Side-chain requirements for a minibinder against a BLUF domain-containing protein

The site posed a problem of mixed chemistry: on a largely helical surface, aromatic and aliphatic side chains lay among numerous arginines. A binder had to shield nonpolar groups from water while leaving nearby charges solvated or paired. The target was a BLUF domain-containing protein from the Erythrobacter/Porphyrobacter group, and the binder was an 86-residue minibinder.

Target sequence: MRRIIYQSLAAPDLDRVEMFRLVYLIRAANETRGLCGFMLRIDERIFQVLEGEALKLTAAFESIRRDPRHRQIEMIDDRPTERAAFAAWRMRFFDGRNIPRMFAQITEAAGGDVPHSVQNAILDFLGPDLIRPVTEAVATPALPLLTEAAPPLSPRPC

Starting binder sequence: MIAAEVLERLIDEGAEIEIDEDDPGIVIIDPDGNEYRADPGITKEQVEELKENGGDIYKVNLDSEIKPPKPDPKYKYLDEDGELIQ

All structures and binding outcomes were computed, and none was measured. Each mutant was built on the best design so far and compared with it, and all mutations were in the binder.

1. With Ile19Leu adopted, the binder was predicted to bind far more tightly. The starting design had no reliable placement on the target. In the mutant, Leu19 on the first strand rested against target Phe20, Val23, Tyr24 and Phe93, with a backbone hydrogen bond to Arg27. The two side chains differ only in branching, so shape probably governed the fit to this aromatic patch. The mutation was carried forward.

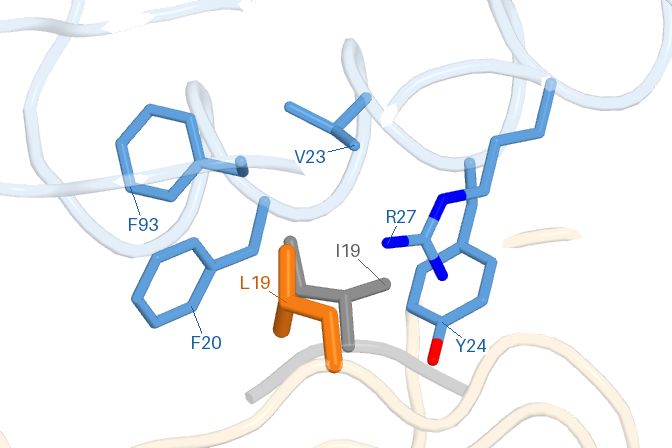
Overlay of Ile19Leu near target Phe20, Val23, Tyr24, Arg27 and Phe93, with the old side chain gray, the new one orange and target residues blue. Throughout, dashed lines are the polar contacts of just the one model drawn; the text counts only contacts that most of the models share.

2. Against the target, the Ile42Tyr mutant was predicted to perform far worse than the best design so far. Loop residue Ile42 had nestled against target Arg21, Tyr24 and Leu25, whereas the mutant could not be placed with confidence. The larger, rigid ring may have fitted poorly among these helical side chains. Ile42 was retained.

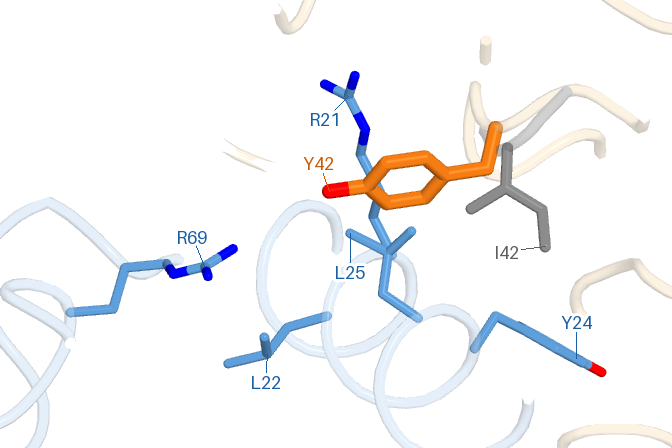
Overlay of Ile42Tyr near target Arg21, Tyr24 and Leu25.

3. In terms of predicted binding, Gly25Val/Pro40Leu made the binder superior to the best design so far. On the second strand, Gly25 had formed a backbone hydrogen bond to target Tyr24, while Val25 had no lasting contact. Loop residue Pro40 had also touched Tyr24, but Leu40 reached target Phe20 and Arg21, adding a backbone hydrogen bond to the latter. Elsewhere, binder Leu19 traded its hydrogen bond to target Arg27 for packing, binder Asp22 replaced Asp20 in bonding to Tyr24, and binder Leu50 gained target Ala29. Leucine's reach was a plausible contributor, although neither mutation was tested alone. Both were carried forward.

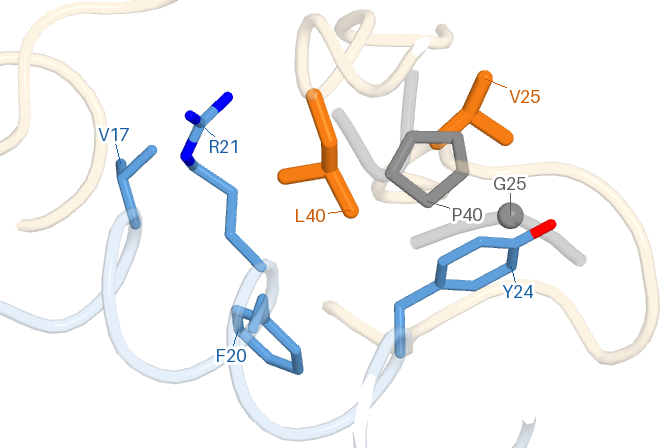
Gly25Val/Pro40Leu near target Val17, Phe20, Arg21 and Tyr24.

4. As a result of Glu13Gly/Gly55Lys, much predicted affinity was lost. Position 13, in the first helix, had no persistent target contact in either form. Loop residue Gly55 had made a backbone hydrogen bond to target Arg33, but Lys55 found no stable partner. The binder shifted and lost contacts with target Tyr24 and Arg27. Glycine may have weakened the helix, or nearby arginines may have repelled lysine. Neither mutation was kept.

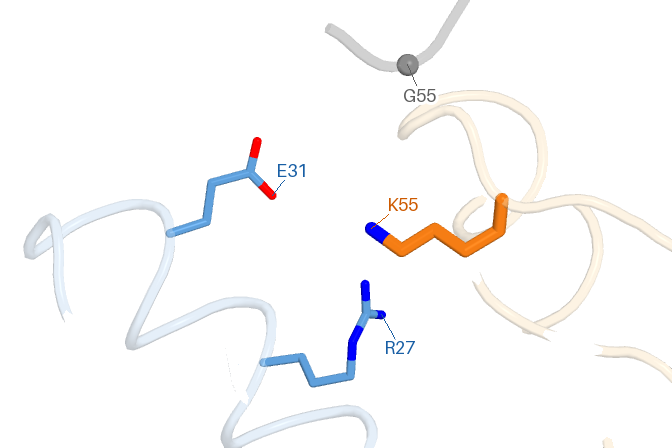
Overlay of Gly55Lys with target Arg27 and Glu31.

5. Once Ile11Glu was introduced, the binder was expected to bind far more loosely. Ile11, in the first helix, had leaned on target Arg16, and the mutant had no dependable binding arrangement. Although glutamate can pair with arginine, this position apparently needed nonpolar contact, perhaps with the arginine's hydrocarbon stem. Ile11 stayed.

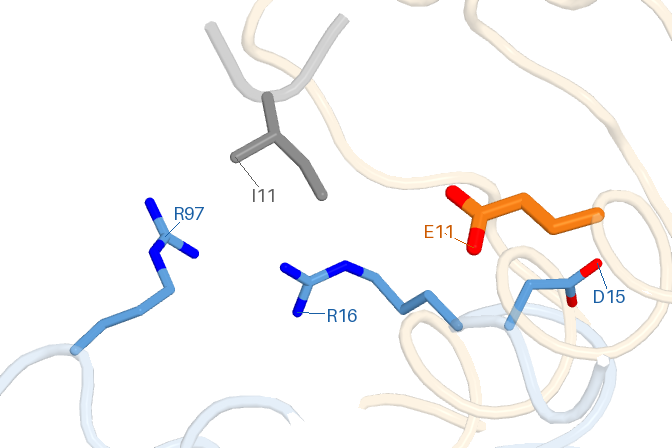
Overlay of Ile11Glu near target Asp15, Arg16 and Arg97.

6. The Leu62Trp mutant was predicted to perform on par with the best design so far. Both loop residues covered target Leu25, but tryptophan lacked the backbone hydrogen bond to target Arg21, and binder Leu50 lost its own contact with Leu25. Either large hydrophobic residue seemed adequate here. Leu62 was retained.

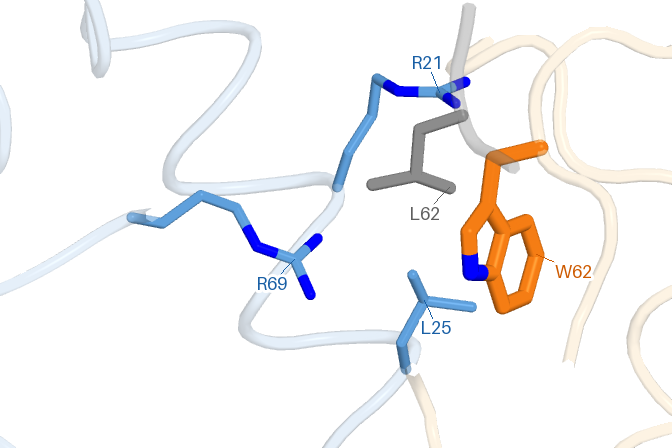
Leu62Trp near target Arg21, Leu25 and Arg69.

7. In modelled binding, Leu7Lys/Leu50Val made the binder far inferior. Leu7 in the first helix had contacted target Arg16 and Val17, and Leu50 in the second had covered target Leu25, Ala28 and Ala29. No reliable complex emerged for the mutant. A positive charge beside arginine, a shorter side chain less suited to a helix, or both could have been responsible. The pair was dropped.

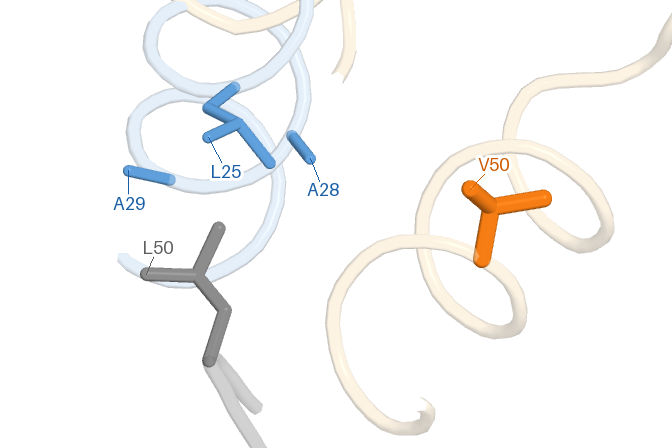
Overlay of Leu50Val near target Leu25, Ala28 and Ala29.

8. With Ile2Leu/Gly41Lys, computed affinity fell sharply. Loop residues Ile2 and Gly41 had only grazed target Val17 and Arg21, respectively, yet the mutant could not be positioned reliably. Such slight contacts did not explain the loss, although lysine might have repelled Arg21 or disturbed a turn that needed glycine. Neither mutation was kept.

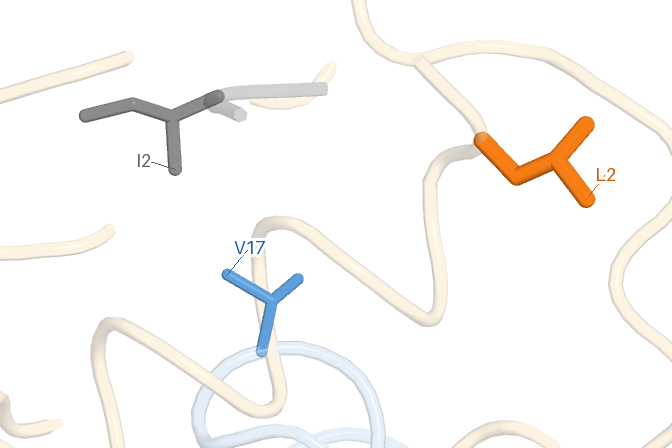
Overlay of Ile2Leu near target Val17.

9. With Asp56Glu in place, the binder was predicted to bind about as before. Loop residue Asp56 had formed a hydrogen bond to target Ser63 and a salt bridge with Arg66. The longer Glu56 merely brushed target Arg33 and Ser63, while binder Tyr58 gained contact with Ser63. The original polar interactions were presumably minor or compensated. Asp56 stayed.

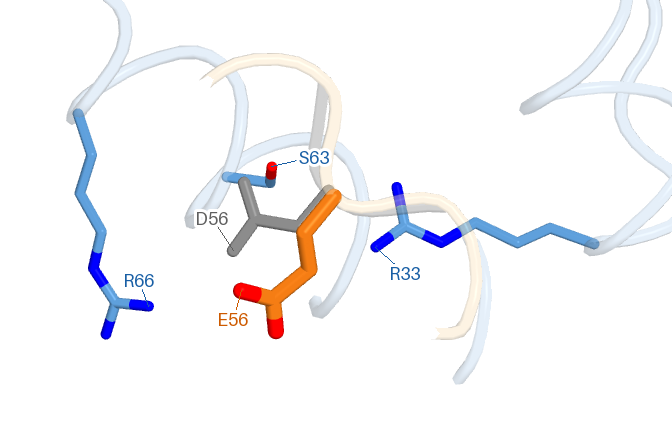
Asp56Glu near target Arg33, Ser63 and Arg66.

10. Against the target, the Ile26Asn mutant performed far worse in the predictions. Ile26, on the second strand, had lain against target Phe20, and the mutant had no well-defined placement. A polar amide was probably a poor partner for the phenyl ring and may also have destabilized the strand. Ile26 was retained.

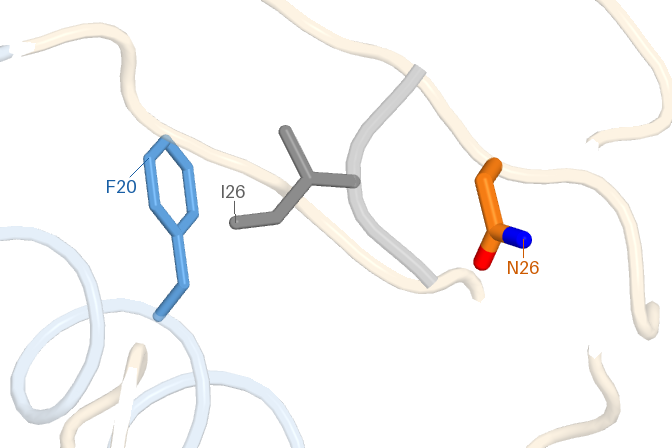
Overlay of Ile26Asn near target Phe20.

11. For predicted binding, Tyr58Trp left the binder on par with the best design so far. Loop residue Tyr58 had spanned target Arg66, Asp67 and Pro68, whereas Trp58 met only Pro68. Broad coverage of this target loop therefore appeared dispensable. The mutation was not adopted.

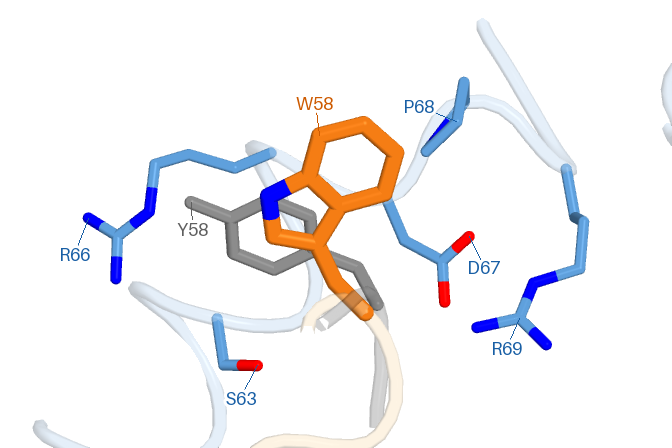
Tyr58Trp near target Arg66, Asp67 and Pro68.

12. As a result of Glu8Gln/Ile57Trp, predicted affinity was essentially neither gained nor lost. In the first helix, Gln8 replaced a salt bridge to target Arg16 with a hydrogen bond. Loop residue Ile57 had contacted target Leu25, Ile26 and Ala29. Trp57 gave up Leu25 but reached Ser63 and Ile64 and hydrogen-bonded to Asp67. Binder Asp56 also paired with target Arg33, and binder Tyr58 met target Ser63. Gains and losses may have cancelled, and neither mutation was kept.

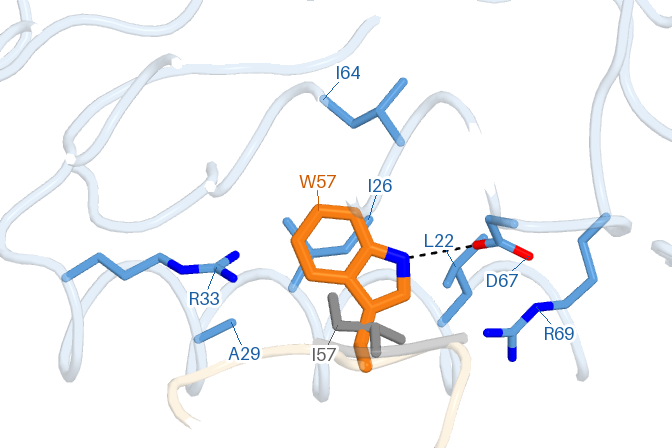
Ile57Trp near target Ile26, Ala29, Ile64 and Asp67.

13. Once Gly55Leu was introduced, the binder was predicted to bind more tightly. Leu55 preserved the loop's backbone hydrogen bond to target Arg33 and added packing against Ala29, Thr32 and Arg33, although binder Leu50 lost target Ala28. The side chain presumably buried helical surface that glycine had left open, which also suggested that losing this glycine had not itself harmed mutant 4. The mutation was carried forward.

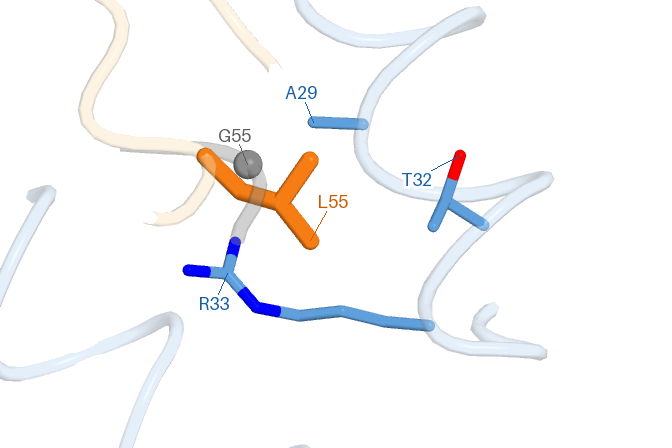
Gly55Leu near target Ala29, Thr32 and Arg33.

14. The Leu40Ala mutant was predicted to perform far worse than the best design so far. Ala40 touched only target Tyr24, giving up leucine's contacts with Phe20 and Arg21, including the backbone hydrogen bond. Binder Leu19 lost target Arg27, and new contacts elsewhere with target Val17, Phe20 and Phe93 did not compensate. Like proline, alanine seemed too short for this site. Leu40 stayed.

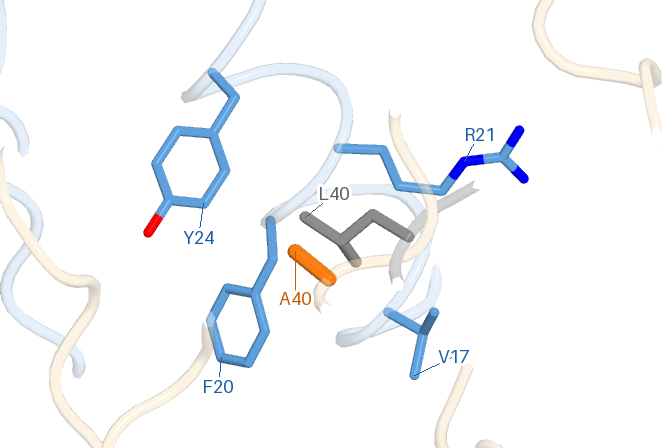
Leu40Ala near target Val17, Phe20, Arg21 and Tyr24.

15. In terms of predicted binding, Ile42Tyr, now tested on the updated design, made the binder inferior. Tyr42 kept isoleucine's contacts with target Arg21, Tyr24 and Leu25 and added a hydrogen bond to the Arg21 backbone. However, binder Leu50, Gly54 and Leu55 lost contacts with target Ala29, Arg33 and Thr32, respectively. The penalty was smaller than in mutant 2, but the bulky ring apparently still disturbed the fit. Ile42 was retained.

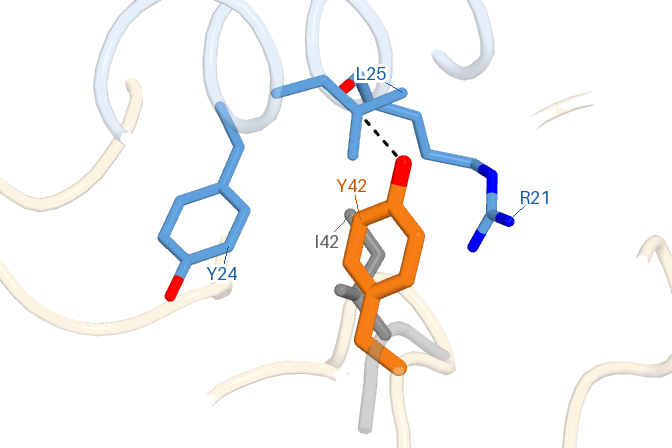
Ile42Tyr near target Arg21, Tyr24 and Leu25.

16. As a result of Ile57Val/Leu62Asn, computed affinity was lost. The shorter Val57 still met target Leu25 and Ile26 but lacked the Ala29 contact and a backbone hydrogen bond to Arg69. Asn62 left target Arg21 and Leu25 and only skimmed Arg69. Binder Leu50 and Asp56 regained target Ala28 and Arg66, respectively. Reduced nonpolar coverage at either loop position could have explained the decline. The pair was dropped.

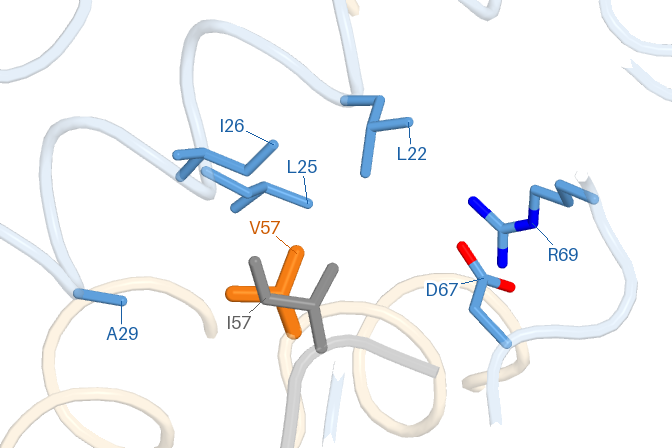
Ile57Val near target Leu25, Ile26, Ala29 and Arg69.

17. With Asp22Leu in place, the binder was expected to bind far more loosely. Loop residue Asp22 had lightly touched target Tyr24, and Leu22 made only faint contact with Tyr24 and Arg27. The binder shifted, gaining a backbone hydrogen bond from its Glu21 to target Arg27 but losing contacts with target Val17, Ala29 and Arg33. Local contacts offered little explanation, though aspartate may have supported the loop's shape. Asp22 stayed.

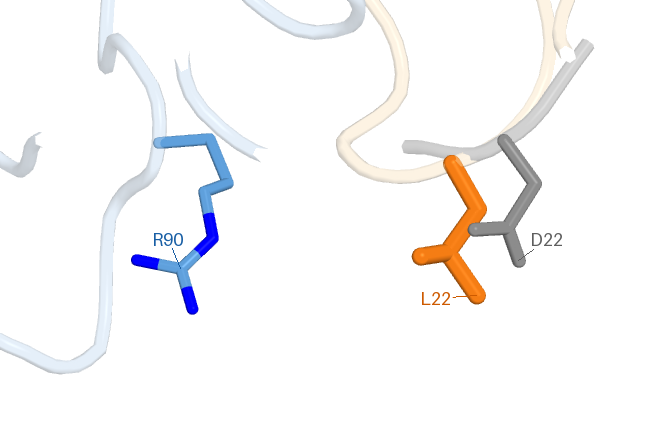
Asp22Leu with target Arg90.

The best design overall was mutant 13, which carried Ile19Leu/Gly25Val/Pro40Leu/Gly55Leu. It ranked far above the start in predicted binding and had a confidently modelled interface.

Final binder sequence: MIAAEVLERLIDEGAEIELDEDDPVIVIIDPDGNEYRADLGITKEQVEELKENGLDIYKVNLDSEIKPPKPDPKYKYLDEDGELIQ

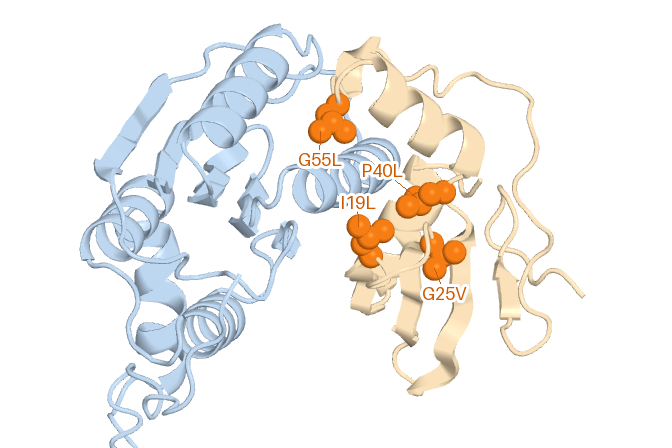
The final complex, with the target pale blue, the binder pale orange and side chains differing from the start as orange spheres.

The predictions favored aliphatic side chains fitted along the target helix from Arg16 to Arg33. Single mutations supported binder Leu19, Ile26 and Leu40 around target Phe20, binder Ile42 against target Tyr24 and Leu25, and binder Ile11 and Leu55 at opposite ends of that helix. Paired mutations suggested, less firmly, a need for sizeable hydrophobic residues at binder positions 7, 50, 57 and 62. The target's arginines served as packing surfaces and backbone hydrogen-bond partners, whereas salt bridges from binder positions 8 and 56 seemed replaceable.

The predictions disfavored glutamate at binder position 11, isoleucine at 19, asparagine at 26, alanine at 40 and tyrosine at 42. Every mutant adding lysine near a target arginine also fared poorly, although each carried a second mutation. Tryptophan at binder positions 57, 58 and 62 brought no evident gain, and leucine in place of Asp22 was costly, so added hydrophobic bulk was favored only where its shape appeared to suit the target.